Designing a minibinder against a Rhodococcus PAS domain protein

The target is a PAS domain S-box protein from Rhodococcus sp. D2-41, possibly a single domain of it. Its sequence is: MHDKALTSSTAGGIDASDYAELLANLDLAVAVNDTCGRIYAINDAFADLFGYSVQEAPHVNIRQMVPADYGDDLEHHWAALDSGETRSMSGGRKLIHKDGSTRWVRVHASAARRQDRTLVLTVVEDWTDHKWSDPGFMASTDPADSGN

The site spans a beta sheet and nearby helices and loops, mixing nonpolar side chains with several arginines. The binder has 66 residues, largely in two helices, and starts as: DEYSEEEKEEIKLIQKAVDPFTPEMVEHEKFWISKNLTEEEREAVYDERDEIYDELFEEMVEVLEQ

Here is the predicted structure of the unmutated complex.
Amino acid sequence: MHDKALTSSTAGGIDASDYAELLANLDLAVAVNDTCGRIYAINDAFADLFGYSVQEAPHVNIRQMVPADYGDDLEHHWAALDSGETRSMSGGRKLIHKDGSTRWVRVHASAARRQDRTLVLTVVEDWTDHKWSDPGFMASTDPADSGN
Amino acid sequence: DEYSEEEKEEIKLIQKAVDPFTPEMVEHEKFWISKNLTEEEREAVYDERDEIYDELFEEMVEVLEQ
């Protein structure tokens, strides 16, 4: 039995049918955005999780997906990424689907600098199914929203 | 309220740059999700996974600047 993951040195060694099957089974949603909340790109998992199409994504601002009472924290996090105070940040939080319902997720935001702006990779893991089965996960983080 | 034509072209370039990295991210995530992990092990997996995503994203952005 192998004790460590064996990965191919060729990242492109996965054929197209394997790739499509892996994406269909992945709960990992990905967006590329900036520190103003503009979404530049999403994958299919992000589209499925939040109800936006890939075509809609460039017209969506992440502020629309964050509960209103967390907006100041969001702006603080983007400022820290933009200034270089932090390179990345992670946390569990509630995000809002296009239909207004909520999704409990883990977010990892990673910043990378371009010439004239900071780009952010936003990786979202849907914890709705796993949150309620994981002991201690964010048990006290949103006291107002238990009525799914 | 709408993106300019320059911004629309930039969005297309970013989408193209993200697509080649997605299979690697998917394969790594599937490996870690399939393991039975304690909470401590899960936190370590998240830390390692997050570092990999940080590195991949910087690589992607560097390609865009060429």
């Amino acid at each position: 039995m192998h004790d460590k993951a064996l990965t191919s040195s060729t990242a492109g060694g996965i054929d197209a049918s394997d790739y499509a099957e892996l994406l269909a089974n992945l709960d990992l949603a990905v967006a590329v955005n900036d520190t103003c909340g503009r979404i530049y790109a999403i994958n299919d998992a992000f589209a499925d999780l939040f109800g936006y199409s890939v075509q809609e994504a460039p017209h969506v601002n992440i502020r629309q997906m964050v509960p209103a009472d967390y907006g100041d924290d969001l702006e603080h996090h983007w400022a820290a990424l933009d200034s270089g105070e932090t390179r990345s940040m992670s946390g569990g939080r509630k995000l809002i689907h296009k239909d207004g319902s909520t999704r409990w997720v883990r977010v990892h935001a990673s910043a990378a600098r371009r010439q004239d702006r900071t780009l952010v990779l936003t990786v979202v893991e849907d914890w709705t199914d796993h949150k309620w089965s994981d002991p201690g996960f964010m048990a006290s983080t949103d006291p107002a929203d238990s009525g799914n | 309220d709408e993106y300019s034509e320059e911004e629309k072209e930039e969005i297309k370039l970013i989408q193209k740059a993200v697509d080649p990295f997605t299979p690697e991210m998917v394969e790594h995530e599937k490996f870690w999700i399939s393991k039975n992990l304690t909470e401590e092990e899960r936190e370590a997996v998240y830390d390692e996974r997050d570092e990999i995503y940080d590195e991949l994203f910087e690589e992607m952005v560097e390609v865009l600047e060429q």

All structures and binding effects here come from computer modelling rather than measurement. Each candidate is made from the template, the best design so far, and compared with it. Target residues are always identified as such, and all others belong to the binder.

What do E10D, P23K and E27Y do, given that E10 forms salt bridges with target R114 and R117 while P23 and E27 make no lasting contact? They bring a large predicted gain, and this candidate becomes the template. D10 keeps the bridges and also lies against target R114, while a shifted pose puts F21 on target L121. K23 and Y27 stay clear of the target. The shorter acid may fit better, and removing proline may steady the first helix, but their shares cannot be separated here.

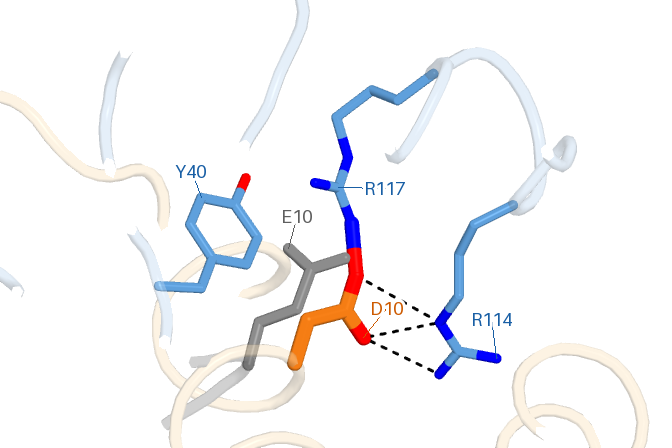
E10D near target Y40, R114 and R117, with the old binder overlaid on the new pose, the old side chain gray, the new one orange and target residues blue. Here and below, any dashes link polar atoms that lie close in one sampled model; a bond that most other predictions lack is treated as absent in the text.

How do Y3F, D50E and D54R fare, where Y3 touches target R38, Y40 and P58, D50 engages target S90, R106 and H108, and D54 hydrogen-bonds to target S88, H108 and S110? The result is a predicted loss. In a different pose, F3 keeps its neighbors but lacks the hydrogen bond to target P58, E50 retains only a salt bridge to target R106, and R54 finds no partner. The longer side chains may fit the sheet poorly.

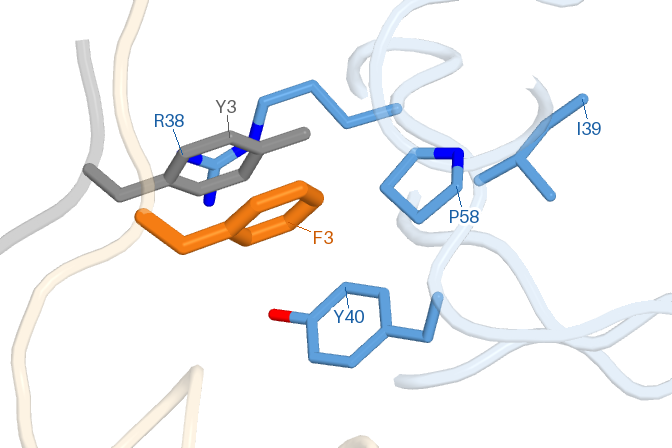
Y3F beside target R38, I39, Y40 and P58.

What follows from E24N and E58A, when E24 has no regular partner and E58 pairs with target R87? A loss is predicted. N24 grazes target L23 and A24, A58 touches nothing, and the binder shifts, taking F21 off target L121. The missing salt bridge is a plausible contributor.

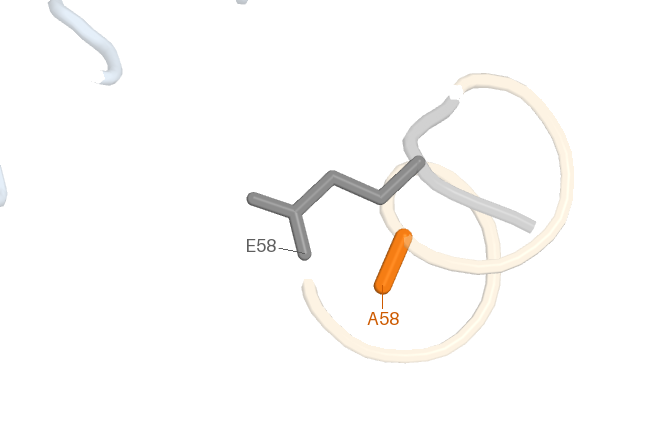
E58A, with the old binder overlaid on the new pose.

What about D47S, D50N and F57L, where D47 is free, D50 meets target S90, R106 and H108, and F57 sits among target V32, S110 to A112 and L119 to L121? The predicted loss is large. The binder cannot be placed reliably, so its new contacts are unknown. Leucine may fail to fill the space occupied by the ring.

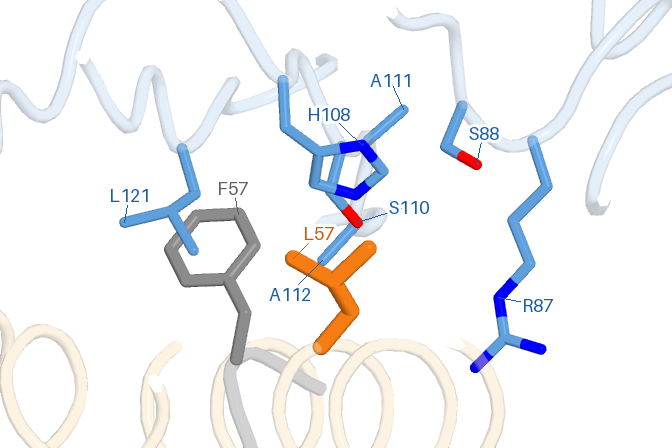
F57L overlaid on the earlier pose, near target H108, S110, A111, A112 and L121.

What happens when D50I alone replaces the acid that hydrogen-bonds to target S90 and H108 and pairs with target R106? It gives a predicted gain and is carried forward. I50 rests on target H108, and E43 takes over the salt bridge to target R106. Isoleucine probably helps because it is easier to bury than a charge and suits a helix better than aspartate.

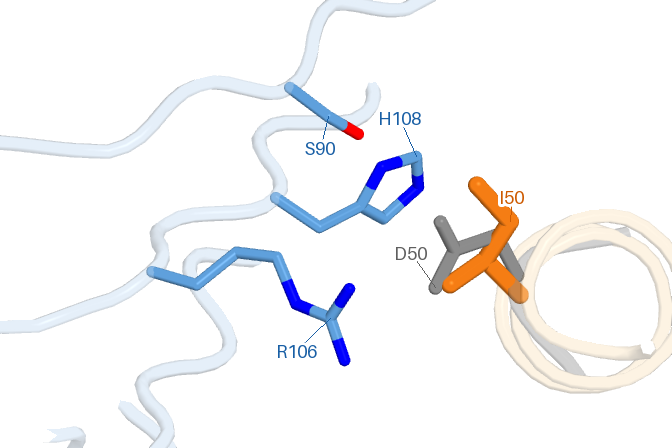
D50I beside target S90, R106 and H108.

How does the template respond to F21V, N36V and F57L, with F21 on target L121, N36 brushing target I14 and F57 among target V32, A112 and L119 to L121? It suffers a large predicted loss, and no dependable pose emerges. Shrinking both aromatic residues probably removes nonpolar packing. F57L recurs from an earlier large loss, making it a suspect, though it is not isolated.

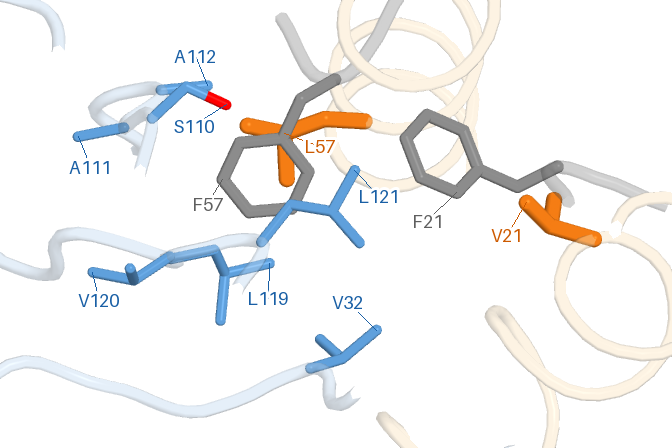
F57L and F21V, with target V32, S110 to A112 and L119 to L121.

With D10 paired to target R114 and R117, and I11 against target Y40 and P58, what comes of D10A and I11V? Together they yield a predicted loss. A10 only skims target R117, V11 keeps target Y40 alone, and the shifted binder loses Y3 contacts. Both lost charge pairing and reduced bulk could matter.

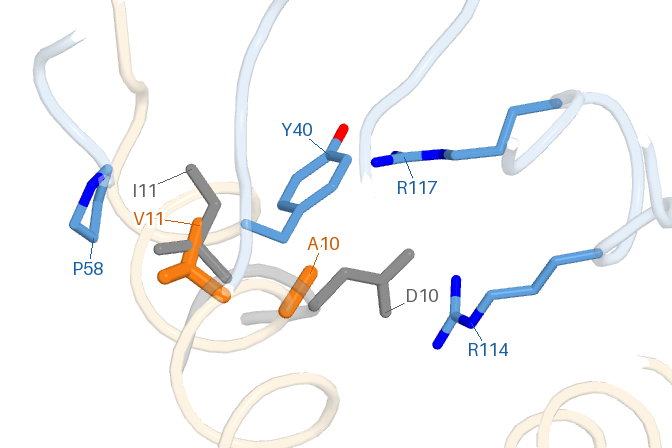
D10A and I11V near target Y40, P58, R114 and R117.

What is the effect of S34F, Y46E and E65R, where S34 is unengaged, Y46 lies on target S90 and R106, and E65 pairs with target R114? A large predicted loss follows. F34 stays unengaged, E46 forms a salt bridge with target R106 while E43 loses its own, and R65 hydrogen-bonds to the backbone of target R113. The new bridge may merely replace an existing one, at the cost of a useful ring.

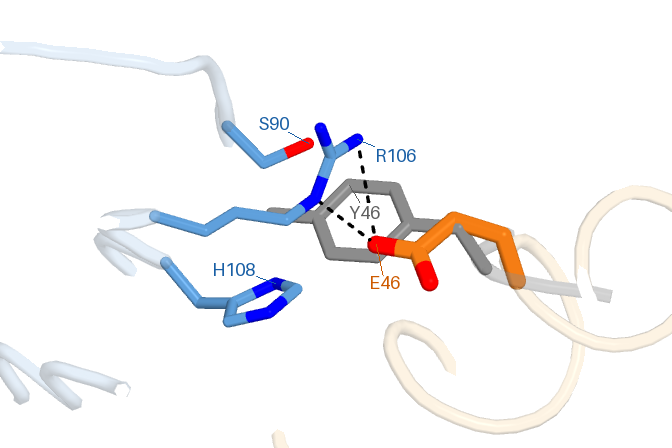
Y46E near target S90, R106 and H108, with the old binder overlaid on the new pose.

V26 touches target L23, and D54 hydrogen-bonds to target H108 and S110, so what do V26L and D54A bring? They bring a predicted gain, and both enter the template. Binder L26 nestles against target L26 and L28, while A54 just reaches target S110. Better nonpolar packing, one less acid to bury, or both could explain it.

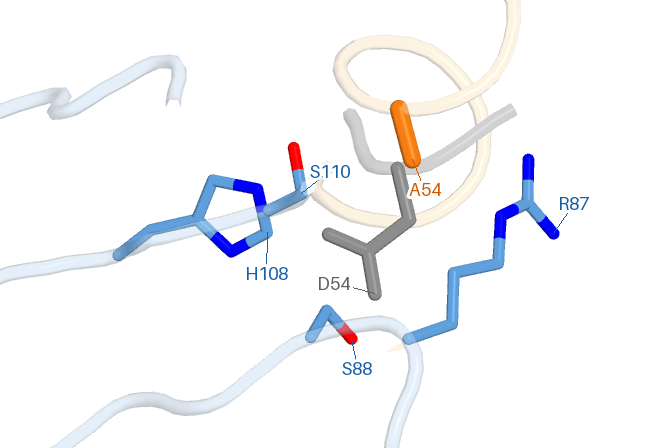
D54A beside target R87, S88, H108 and S110.

How do N36D, E43K and Y46K turn out, given N36 on target I14, E43 paired with target R106 and Y46 on target S90 and R106? This candidate shows a large predicted loss. The binder moves, D36 and K43 lose their partners, and K46 only grazes target D134. Lysines are plausibly unwelcome near the positive target R106.

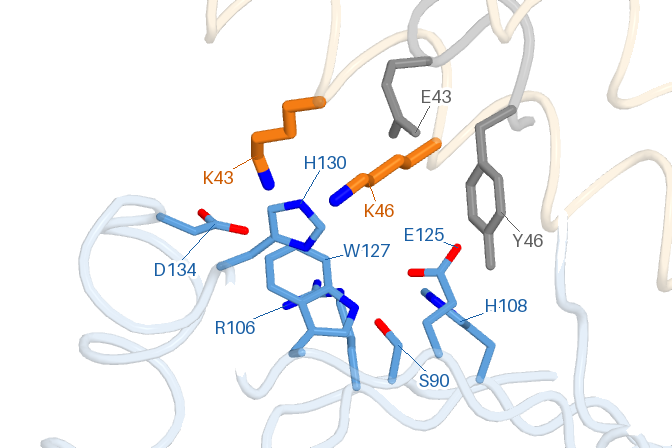
Y46K and E43K, with target S90, R106, W127 and D134 among the residues drawn.

What results from F21Y, F57Y and L64T, where F21 covers target V30 and L121, F57 occupies its patch around target V32 and L119, and L64 leans on target R114? The prediction is a large loss, with placement too uncertain to assign contacts. The added hydroxyls may be hard to accommodate on these nonpolar surfaces, though threonine could also weaken the helix end.

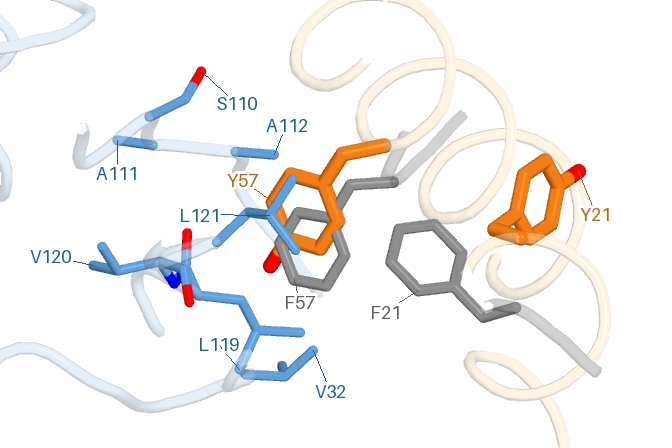
F57Y and F21Y, with target V32, S110 to A112 and L119 to L121.

Binder I14 rests on target V32 and Y40, and E29 on target L26 and L28, so how do I14V and E29R fare? They produce a large predicted loss. V14 keeps the same partners, and R29 adds a hydrogen bond to target N25 and a salt bridge to target E125. Those contacts do not explain the result, but an accompanying shift, which costs V18, K30 and I33 some packing, might.

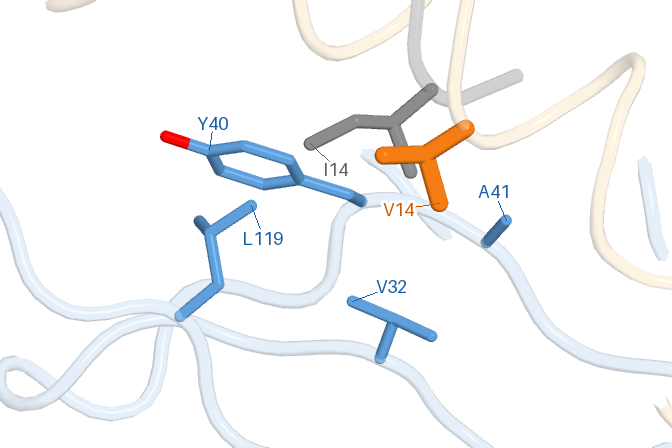
I14V near target V32, Y40, A41 and L119.

What does D10E do by itself, now that D10 lies against target Y40 as well as pairing with target R114 and R117? Restoring glutamate gives a predicted loss. The salt bridges survive, but E10 leaves target Y40 and V18 leaves target I42. Since the charge is unchanged, the shorter side chain seems to fit better.

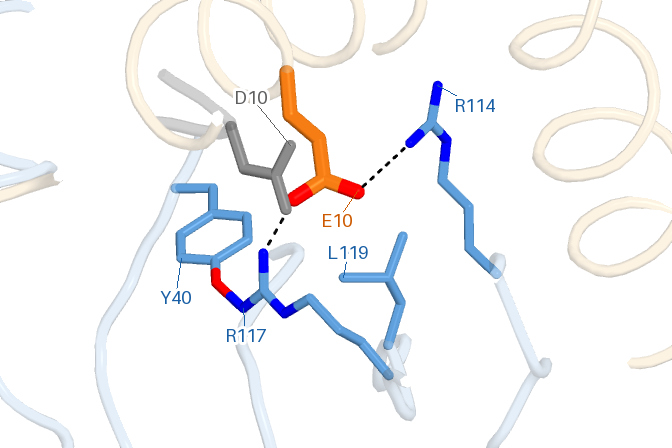
D10E beside target Y40, R114, R117 and L119.

What if E29R and Y46K are combined, replacing residues that lie on target L26 and L28 and on target S90 and R106, respectively? A large loss is predicted. In the altered pose, R29 has no lasting contact, K46 brushes target W127, and E43 no longer pairs with target R106. Lost packing and added positive charge may both contribute.

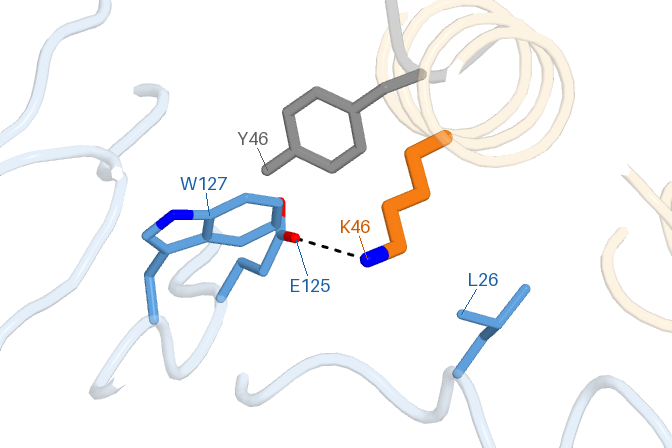
Y46K near target L26, E125 and W127, with the old binder overlaid on the new pose.

How do E6Q, I11V and V61F perform, where E6 skims target R117, I11 meets target Y40 and P58, and V61 meets target A112, R114 and L119? They incur a large predicted loss. Q6 is out of contact, while V11 and F61 keep their partners. The binder shifts, however, and Y3 and D10 come off target Y40, perhaps because F61 is too bulky or V11 too small.

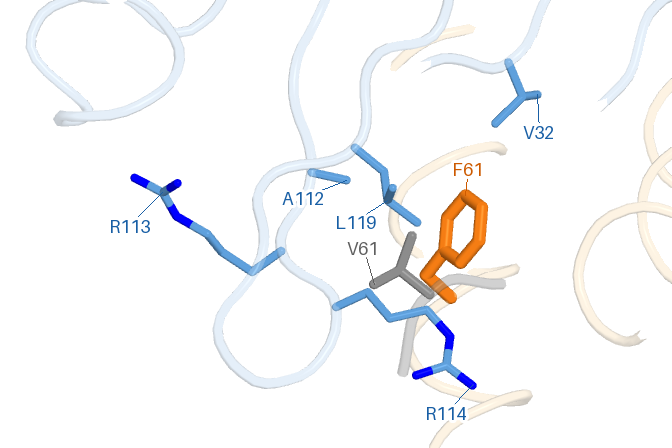
V61F among target V32, A112, R113, R114 and L119.

With E2 grazing target R38 and Q15 against target A41, what do E2Q and Q15L do? The outcome is a large predicted loss. Q2 loses contact, L15 only skims target Y40 and A41, and Y3 gives up contacts with target I39, Y40 and P58 as the pose moves. This loosening of the N-terminal end is a likely cause.

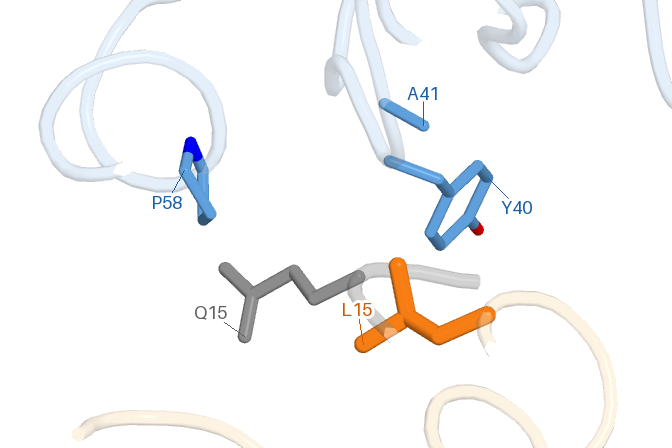
Q15L near target Y40, A41 and P58.

What comes of pairing D10E with Y46K, when D10 engages target Y40, R114 and R117 and Y46 covers target S90 and R106? There is a predicted loss. E10 keeps its salt bridges but leaves target Y40, and K46 scarcely reaches target S90. D10E alone has a broadly similar outcome, so the cost of Y46K is unclear here.

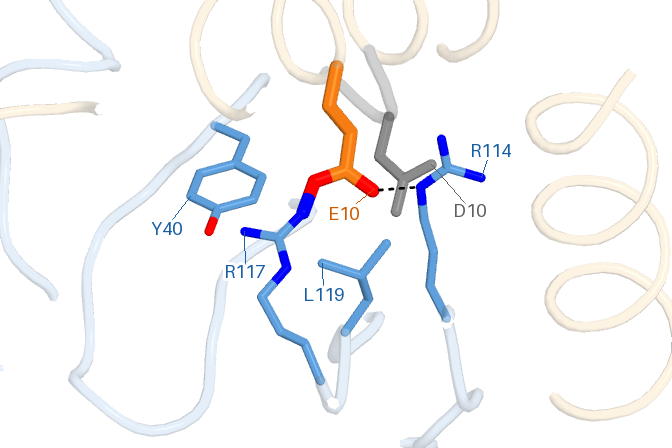
D10E with target Y40, R114, R117 and L119.

What about I11Y, E51Q and E58Y, where I11 sits on target Y40 and P58, E51 brushes target R87 and E58 forms a salt bridge with it? These lead to a large predicted loss. Y11 keeps the same neighbors, Q51 is free, and Y58 hydrogen-bonds to target R87 and touches target A112. The pose shifts and Y3 again loses contacts, possibly crowded out by the larger Y11.

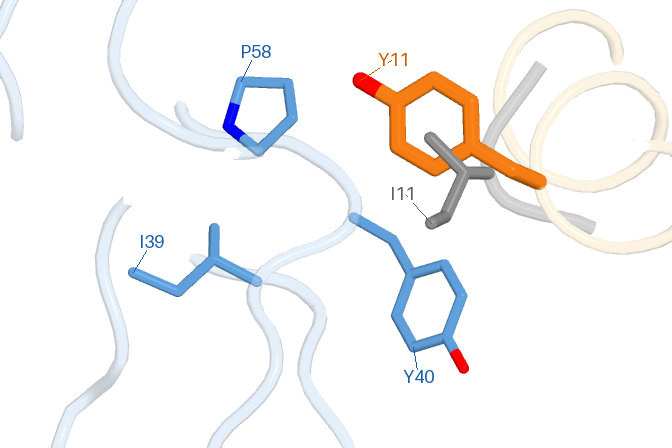
I11Y beside target I39, Y40 and P58.

How do E29R and E65S compare with the template, in which E29 lies on target L26 and L28 and E65 lightly touches target R114? They amount to a predicted loss. R29 keeps only target L28, S65 retains the light touch, and a shift takes V18 off target I42 and Y46 off target S90. Every candidate with E29R shifts and does worse, which suggests a poor fit, although it never appears alone.

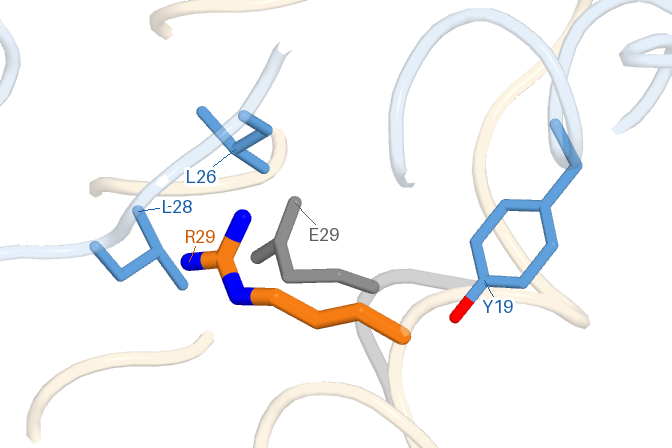
E29R near target Y19, L26 and L28.

The best design overall carries E10D, P23K, V26L, E27Y, D50I and D54A, with a large predicted gain over the start and a confidently modelled interface. Its sequence is: DEYSEEEKEDIKLIQKAVDPFTKEMLYHEKFWISKNLTEEEREAVYDERIEIYAELFEEMVEVLEQ

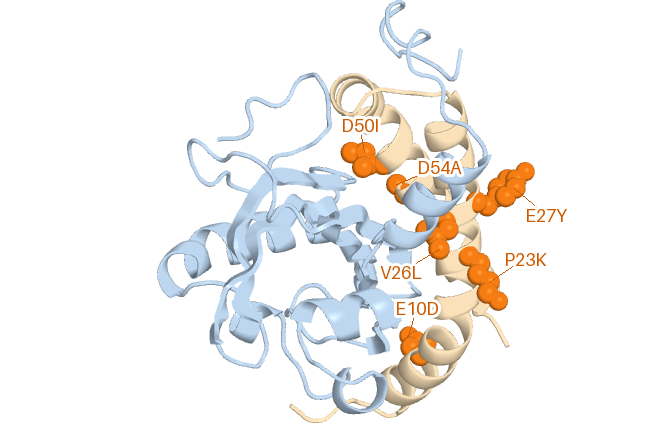
The final complex, with the target pale blue, the binder pale orange and side chains that differ from the start as orange spheres.

The predictions favor a binder that covers the target's sheet with well-fitted nonpolar side chains. Phenylalanine suits position 57, against target V32, A112 and L119 to L121, and position 21, against target V30 and L121, with M25, Y53 and V61 extending the packing. Isoleucine is preferred to aspartate at 50, over target H108. Leucine at 26, facing target L26 and L28, is favored together with alanine at 54. Around target Y40, the preferred designs keep Y3, I11, I14 and Q15.

Toward the edges, the predictions favor acids facing target arginines: aspartate rather than glutamate at 10 for target R114 and R117, E43 for target R106 with Y46 alongside, and E58 for target R87. They disfavor candidates that shrink or add hydroxyls to the phenylalanines, put positive charges at 29, 43, 46 or 54, add bulk at 11 or 61, or dislodge Y3. Only the preferences at 10 and 50 rest on single changes, and the rest are inferred from combinations and modelled contacts.